The target is a bacterial nucleotidyltransferase.

Target sequence: MNMPYGLLERDLEHILAAVKSLPEISQLVLFGSRAKGNFKTGSDVDLAIKGAEVNYETALKLAEILNEEKPLPYFFDVVHYEGVTEPRLIEHIDRVGVVLYSKDALRK

Starting nanobody, numbered sequentially along the chain: QLQLVESGGGLVQAGGSMRLSCAASGSDSGGLMGWHRQAPGKQRELVAAILFIVTDYDDSVKGRFTISRDNTKNTVYLQMNSLKVEDTAVYYCARTEPTTVTYDYWGQGTQVTVSS

This is the structural model for those sequences.
Amino acid sequence: MNMPYGLLERDLEHILAAVKSLPEISQLVLFGSRAKGNFKTGSDVDLAIKGAEVNYETALKLAEILNEEKPLPYFFDVVHYEGVTEPRLIEHIDRVGVVLYSKDALRK
Amino acid sequence: QLQLVESGGGLVQAGGSMRLSCAASGSDSGGLMGWHRQAPGKQRELVAAILFIVTDYDDSVKGRFTISRDNTKNTVYLQMNSLKVEDTAVYYCARTEPTTVTYDYWGQGTQVTVSS
């Protein structure tokens, strides 16, 4: 009821702190069942990261921070958006992905 | 279709305060929301933005302006304190779709005039 996508404000604070620790990340996008609103208790948190300097190592580091270091009760699956080659996944992320963070929000 | 309506503008003395409101009508699933302003003869500029719990501000207004959101009313606010004559402008609220960071929805604007 009080939080969208099954996340609390405190959860988002932890997620954003992890994302900001990897400054090459320019956008964080939620996708999957949580973005569509049809998630179950225990559903993964599916994240895509974007950025010109983002690579697979960036995605692995973020997943490690979120799953192993942060006090979060979810399993996080992180993909490097620019490296996705599966067309159905690209289409899904583009169609339903919810931007949770953008470094460029105030660029004029 | 999403519509944005600004209110709260008017005339205020320098040093004063004013709160702008941006009410959204229609379905609102979130997204980046921002206050922009355009002074006479100048380009429109983004002043403050909010995305979920994250806020950011143009340097010219940091410490004086506060953006906030009341999701129960689908309303975004801009609290403007310590107003200066150079804050005089038409203020617009704007919003993105949840899937983008491009401001596609704009209000009609509300005039703020700061007199010395």
């Amino acid at each position: 009821m009080n939080m969208p996508y099954g996340l609390l404000e405190r959860d988002l604070e932890h997620i954003l702190a992890a994302v900001k620790s990897l400054p090459e990340i320019s956008q964080l996008v939620l996708f999957g069942s949580r973005a569509k609103g049809n998630f179950k208790t225990g559903s993964d948190v599916d994240l895509a990261i974007k950025g010109a300097e983002v690579n697979y190592e960036t995605a692995l580091k973020l997943a490690e921070i979120l799953n192993e270091e942060k006090p979060l009760p979810y399993f996080f699956d992180v993909v490097h958006y620019e490296g996705v080659t599966e067309p159905r996944l690209i289409e899904h992320i583009d169609r339903v992905g919810v931007v949770l963070y953008s470094k460029d929000a105030l660029r004029k | 279709q999403l519509q944005l309506v600004e209110s709260g503008g008017g005339l205020v003395q320098a040093g004063g305060s004013m709160r702008l409101s941006c009410a959204a009508s229609g379905s609102d699933s979130g997204g980046l929301m921002g206050w922009h302003r355009q002074a006479p003869g100048k380009q429109r500029e983004l002043v403050a933005a909010i995305l979920f719990i994250v806020t950011d501000y143009d340097d010219s207004v940091k410490g004086r302006f506060t953006i906030s959101r009341d999701n129960t009313k689908n309303t975004v606010y801009l609290q403007m304190n310590s107003l200066k004559v150079e804050d005089t402008a038409v203020y617009y609220c704007a919003r993105t779709e949840p899937t983008t960071v491009t401001y596609d929805y704009w209000g009609q604007g509300t005039q703020v005039t700061v007199s010395s």

All structures here were modelled rather than measured, so every effect on binding is a prediction.

The first candidate, Ser29Met/Ile53Lys, scored below the starting design, which remained the baseline. Binder Ser29 in CDR1 had no steady contact, whereas Ile53 in CDR2 lay against Glu9, Leu12, Glu13 and Leu16 of a target helix. The mutant could not be placed reliably. Despite the nearby glutamates, a charged lysine may have been a poor cover for the leucines.

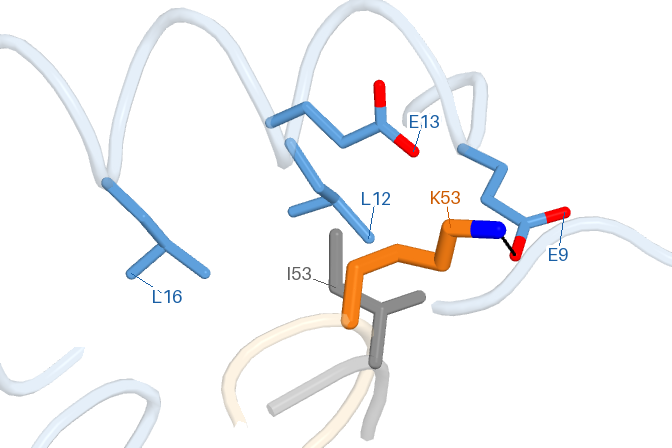
Ile53Lys, with the old side chain in gray, the new one in orange, and target Glu9, Leu12, Glu13 and Leu16 in blue. Dashes in these pictures mark polar contacts in a single prediction; the text follows the consensus of the predictions, so the two can differ.

Phe52Met/Asp104Ala left predicted binding about the same and was not kept. In CDR2, Met52 touched the same target residues as the phenylalanine (Pro4, Tyr5, Leu12 and Leu100), suggesting that the aromatic ring was dispensable. CDR3 position 104 made no lasting contact in either form, while framework Leu46 gained one with target Lys108.

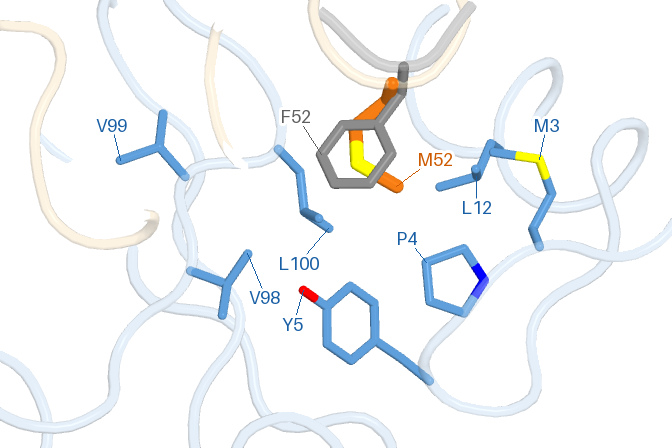
Phe52Met beside target Pro4, Tyr5, Leu12 and Leu100.

With Phe52Met/Thr99Asn the modelled interaction got stronger, and this candidate became the baseline. Met52 held on to target Leu12 and Leu100 but gave up Pro4 and Tyr5. In CDR3, Thr99 had rested on target Val96, whereas Asn99 hydrogen-bonded to the backbone of target Asp94 and Arg95. An amide suits exposed backbone groups, and since Phe52Met had just appeared in a neutral pair, these bonds seemed the likelier source of the gain.

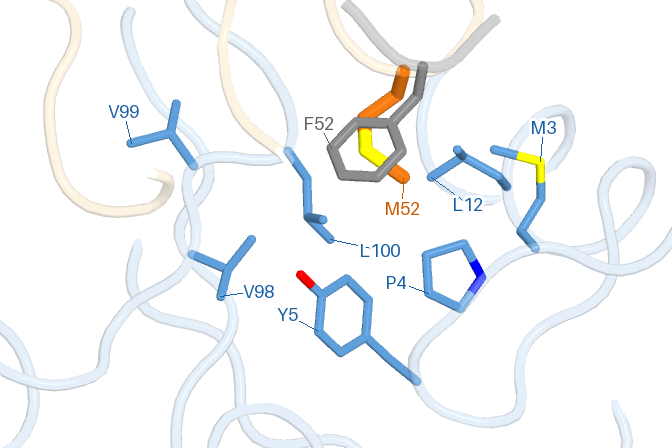
Phe52Met with target Leu12, Leu100 and their neighbours.

Val54Gln/Pro98Phe came out far behind in the prediction. Binder Pro98 in CDR3 had sat against target Val98 and shared a main-chain hydrogen bond with target Val99. Phe98 touched target Gly97 and Val98, but that bond was gone, as was the contact of binder Val101 with target Val99. In CDR2, position 54 traded target Leu106 for Tyr101 and a hydrogen bond to the Ser102 backbone, and binder Leu51 picked up target Val99 and Ser102. The new contacts apparently did not make up for disturbing CDR3 along the target strand.

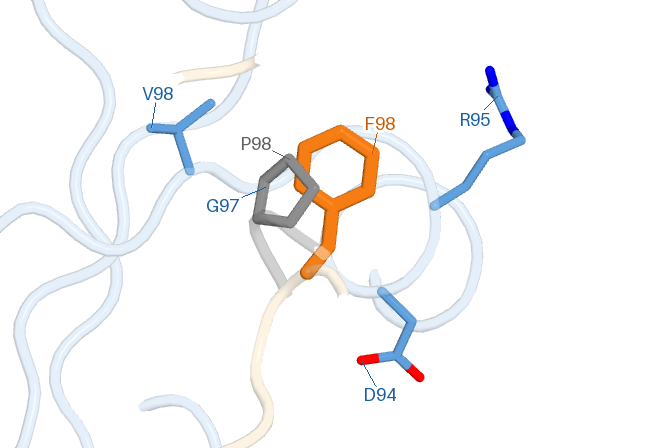
Pro98Phe near target Gly97 and Val98, with the old binder laid onto the new pose.

Predicted binding was also much weaker for Met52Lys/Pro98Val, which gave no trustworthy pose. Lysine would have brought a charge to target Leu12 and Leu100, and a branched valine may have fitted poorly where binder Pro98 met the target strand. Either mutation could have been responsible.

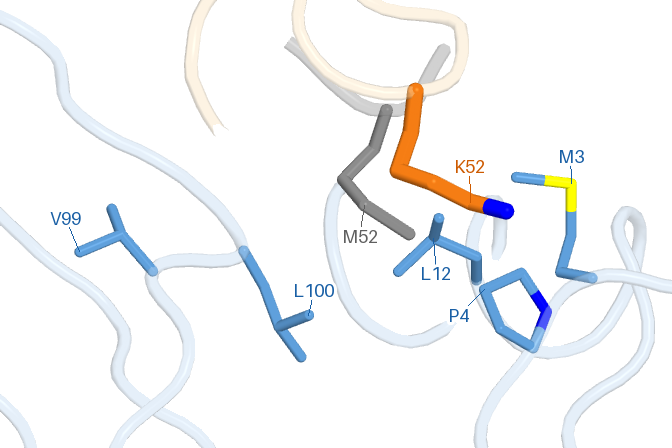
Met52Lys near target Leu12 and Leu100, with the variant laid onto the earlier design's pose.

Thr55Ile/Asn99Thr scored below the baseline. CDR2 position 55 had no steady partner before or after. The restored Thr99 returned to target Val96 in place of the hydrogen bonds to Asp94 and Arg95, and binder Ile53 lost a contact with target Met3. This fitted the idea that the asparagine mattered.

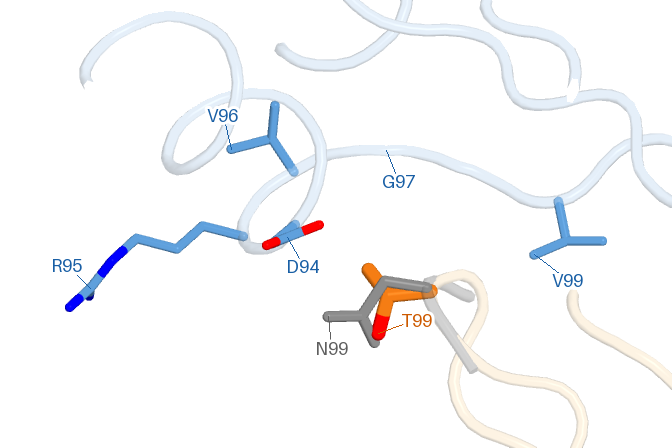
Asn99Thr beside target Asp94, Arg95 and Val96.

The modelled interaction got weaker with Met52Tyr/Asp58Trp. Tyr52 still lay on target Leu12 and Leu100, and CDR2 position 58 merely exchanged a glancing contact with target Lys108 for one with Leu106. Elsewhere, binder Leu46 gained target Leu106, but binder Ile53, Val54 and Val101 lost target Met3, Leu106 and Ala105, respectively. The larger aromatics may have shifted how the nanobody sat.

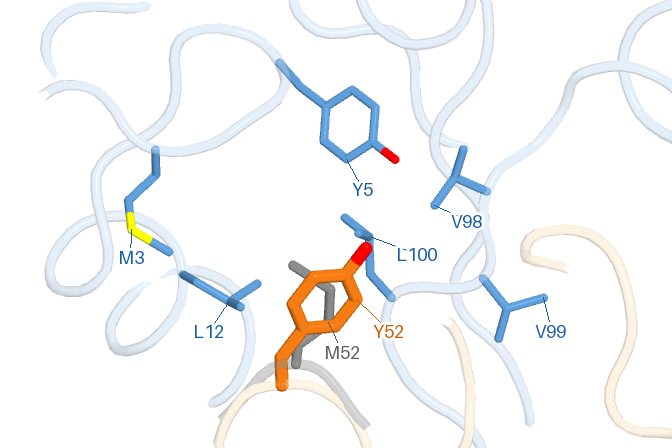
Met52Tyr against target Leu12 and Leu100.

Ser29Arg/Val54Ser scored level with the baseline and was not carried forward. Arg29 grazed target Tyr5, as the serine had, and also Val96. Ser54 gave up the valine's packing on target Leu106 and only brushed Leu16 and Lys20, which suggested that this packing was not essential.

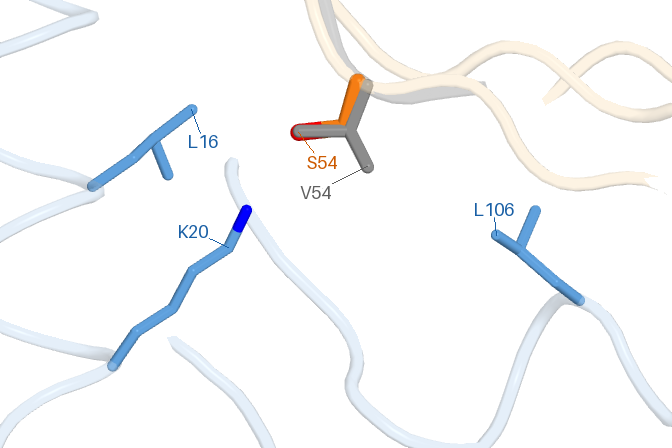
Val54Ser with target Leu16, Lys20 and Leu106.

Ala49Ile/Met52Tyr fell far below the baseline, and its position on the target was uncertain. Binder Ala49 in CDR2 had only just reached target Leu106, and there may have been too little room for isoleucine. Tyrosine again replaced the methionine that had covered target Leu12 and Leu100, so the loss could not be assigned to position 49 alone.

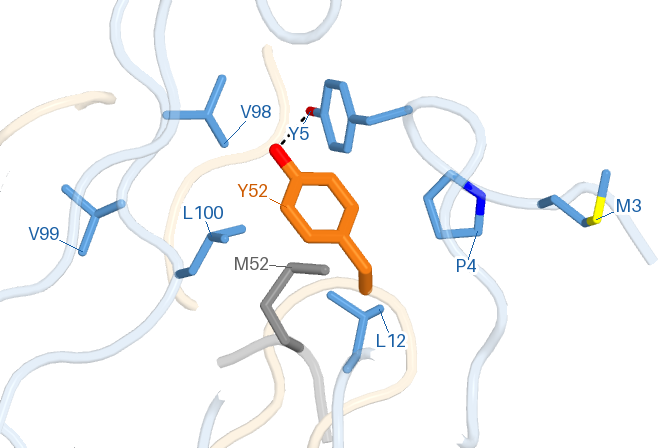
Met52Tyr among target Pro4, Tyr5, Leu12 and Leu100.

For Leu51Thr/Ile53Trp, predicted binding was much weaker, and no dependable complex emerged. Binder Leu51 in CDR2 had nestled against target Leu100, Tyr101 and Leu106, while binder Ile53 covered target Met3 and the helix from Glu9 to Leu16. A small polar threonine probably underfilled the first site, and tryptophan may have crowded the second.

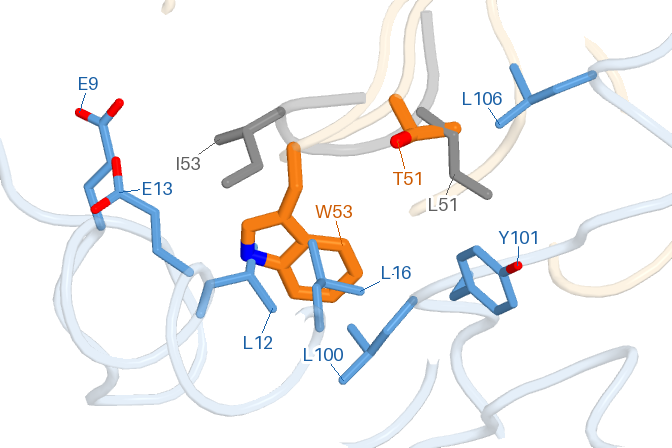
Leu51Thr/Ile53Trp near target Leu12, Leu16, Leu100 and Tyr101, with the variant laid onto the earlier design's pose.

Asp56Arg/Asn99Arg came out behind in the prediction. In CDR2, Arg56 kept the aspartate's contact with target Leu106 and added Arg107, though this brought like charges together. Arg99 skimmed target Asp94, Arg95 and Gly97 through Val99 without the asparagine's backbone hydrogen bonds. Longer reach seemed a poor substitute for a well-placed amide.

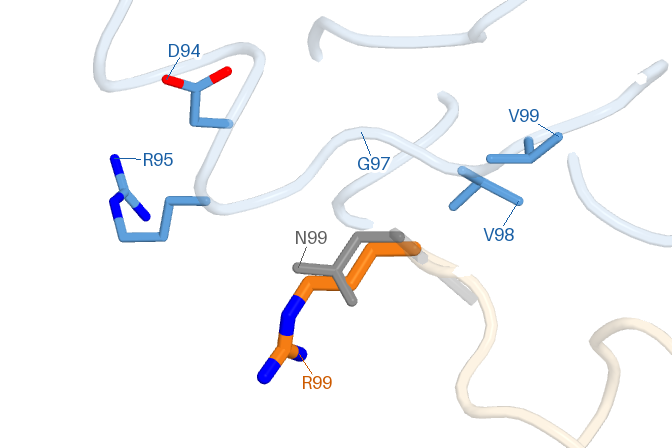
Asn99Arg beside target Asp94, Arg95, Gly97, Val98 and Val99.

Leu32Ile/Pro98Leu made the modelled interaction much weaker and left the pose unresolved. Binder Leu32 in CDR1 had touched target Ala105, and binder Pro98 had lain along target Val98 and Val99. Once more a bulkier hydrophobic residue at 98 accompanied a large loss, although the altered branching at 32 could have contributed.

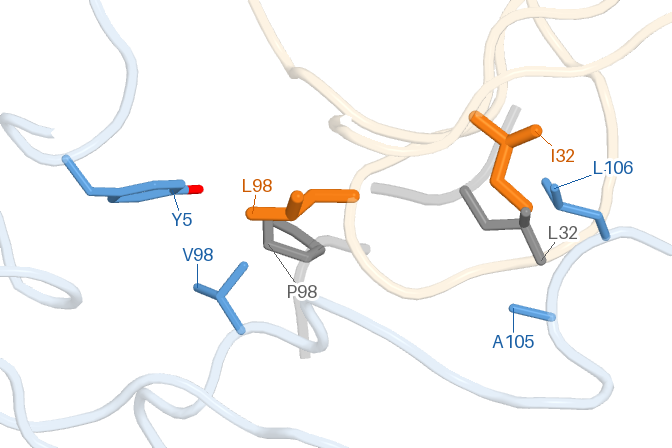
Leu32Ile/Pro98Leu with target Tyr5, Val98, Ala105 and Leu106.

With Ile50Met/Pro98Ser, predicted binding was essentially unchanged, and the baseline stood. CDR2 position 50 stayed at the fringe of target Leu106. Ser98 preserved both the packing on target Val98 and the main-chain bond to target Val99. The site therefore appeared to need a compact residue that let the backbones meet, rather than the proline ring itself.

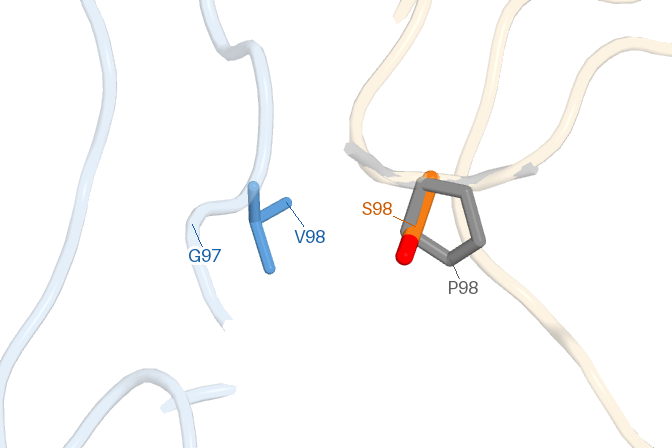
Pro98Ser next to target Gly97 and Val98.

Asp56Met/Asp58Glu scored far below the baseline, with no convincing placement. Binder Asp56 had leaned on target Leu106, and binder Asp58 had made only slight contact with target Lys108. Removing a negative charge near the target's basic C-terminus may have hurt, but these modest contacts did not explain so large a drop.

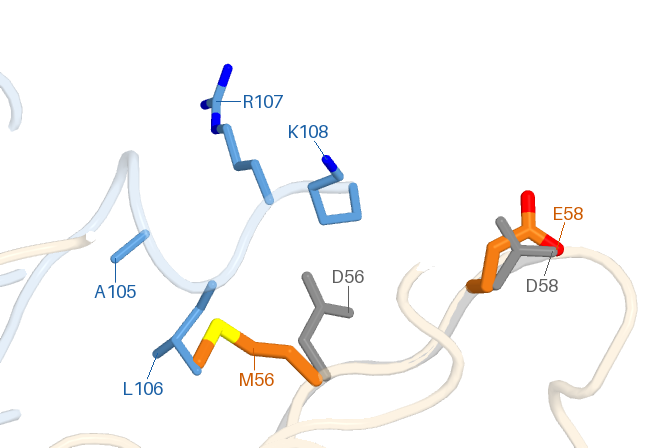
Asp56Met/Asp58Glu near target Leu106, Arg107 and Lys108, with the variant laid onto the earlier design's pose.

Leu51Thr/Ile53Lys ended up far behind in the prediction and likewise lacked a reliable pose. Both mutations had appeared in earlier losing pairs. Together they put polar groups where CDR2 had covered target Leu12, Leu16, Leu100 and Tyr101, presumably sacrificing much of the hydrophobic fit.

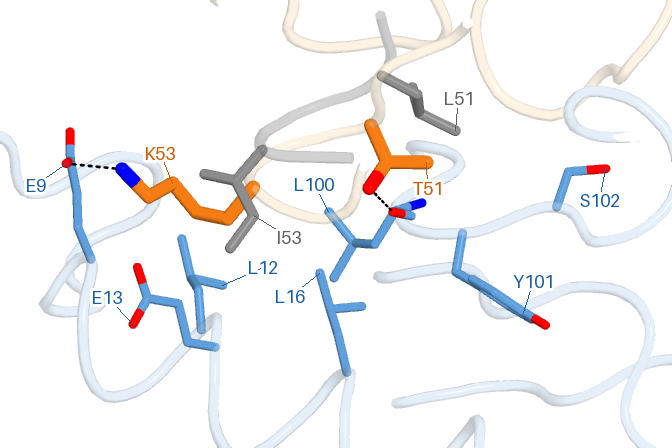
Leu51Thr/Ile53Lys with target Leu12, Leu16, Leu100 and Tyr101.

Much weaker predicted binding also followed Leu51Phe/Met52Ile. The original binder residues had both contacted target Leu100, and the mutant's pose was too uncertain to read new contacts from. Both replacements were hydrophobic, so shape probably mattered too: a rigid ring and a beta-branched side chain fill space differently from leucine and flexible methionine.

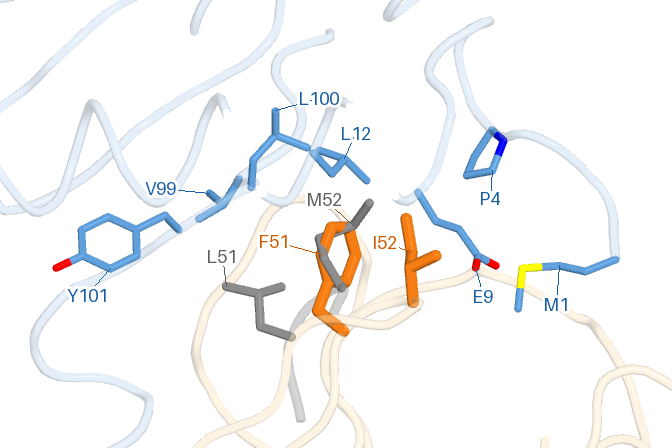
Leu51Phe/Met52Ile near target Leu12, Val99, Leu100 and Tyr101.

Ser29Phe/Asn99Thr scored below the baseline. Phe29 settled on target Pro4, where the serine had only grazed Tyr5, but Thr99 made just faint contacts around target Asp94 to Val99 and lost the hydrogen bonds. Every candidate that removed binder Asn99 had fallen behind, whatever the accompanying mutation.

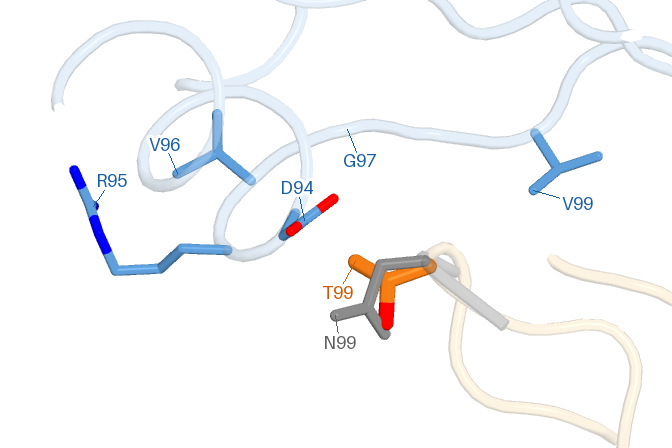
Asn99Thr with target Asp94, Arg95, Val96, Gly97 and Val99.

Thr96Ser/Thr102Glu came out ahead in the prediction and became the baseline. Neither CDR3 threonine had held a steady contact, and Ser96 made none either. Glu102, however, formed a salt bridge with target Lys108, and binder Ala49 now packed against target Leu106. The charge pair was the most plausible explanation, although an indirect effect of Ser96 on the loop could not be excluded.

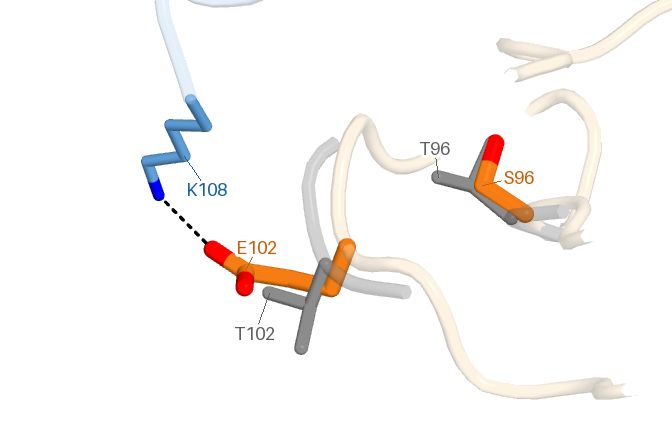
Thr96Ser/Thr102Glu with target Lys108.

The best design overall carried Phe52Met/Thr96Ser/Thr99Asn/Thr102Glu. Its predicted binding was much stronger than that of the starting nanobody, with moderate confidence in the modelled interface.

Final sequence: QLQLVESGGGLVQAGGSMRLSCAASGSDSGGLMGWHRQAPGKQRELVAAILMIVTDYDDSVKGRFTISRDNTKNTVYLQMNSLKVEDTAVYYCARSEPNTVEYDYWGQGTQVTVSS

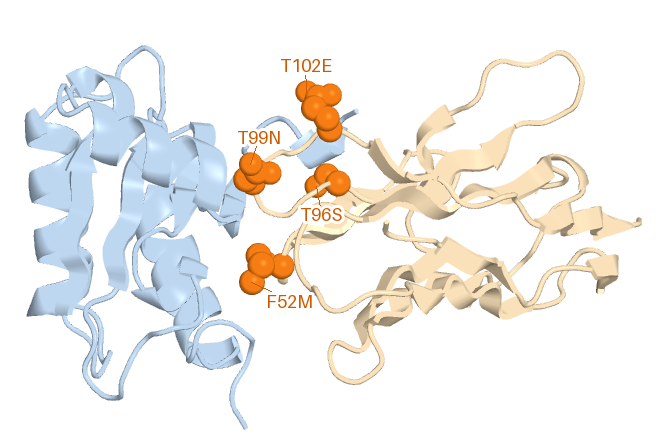
The whole final complex, with the target in pale blue, the binder in pale orange and the side chains that differ from the start as orange spheres.

Taken together, the predictions favored a binder with a closely fitted hydrophobic CDR2: leucine at 51 against target Leu100 and Tyr101, methionine or phenylalanine at 52 against target Leu12 and Leu100, and isoleucine at 53 on the helix bearing target Leu12 and Leu16. In CDR3 they favored a compact proline or serine at 98 that preserved the main-chain bond to target Val99, asparagine at 99 for the backbone of target Asp94 and Arg95, and glutamate at 102 opposite target Lys108.

They disfavored candidates with polar, charged or ill-fitting residues at binder positions 51 to 53, larger hydrophobic residues at 98, or any of the tested replacements for Asn99. More tentatively, they favored keeping binder Ala49 and Asp56 beside target Leu106. Because mutations always came in pairs, each preference for a single position remained an inference.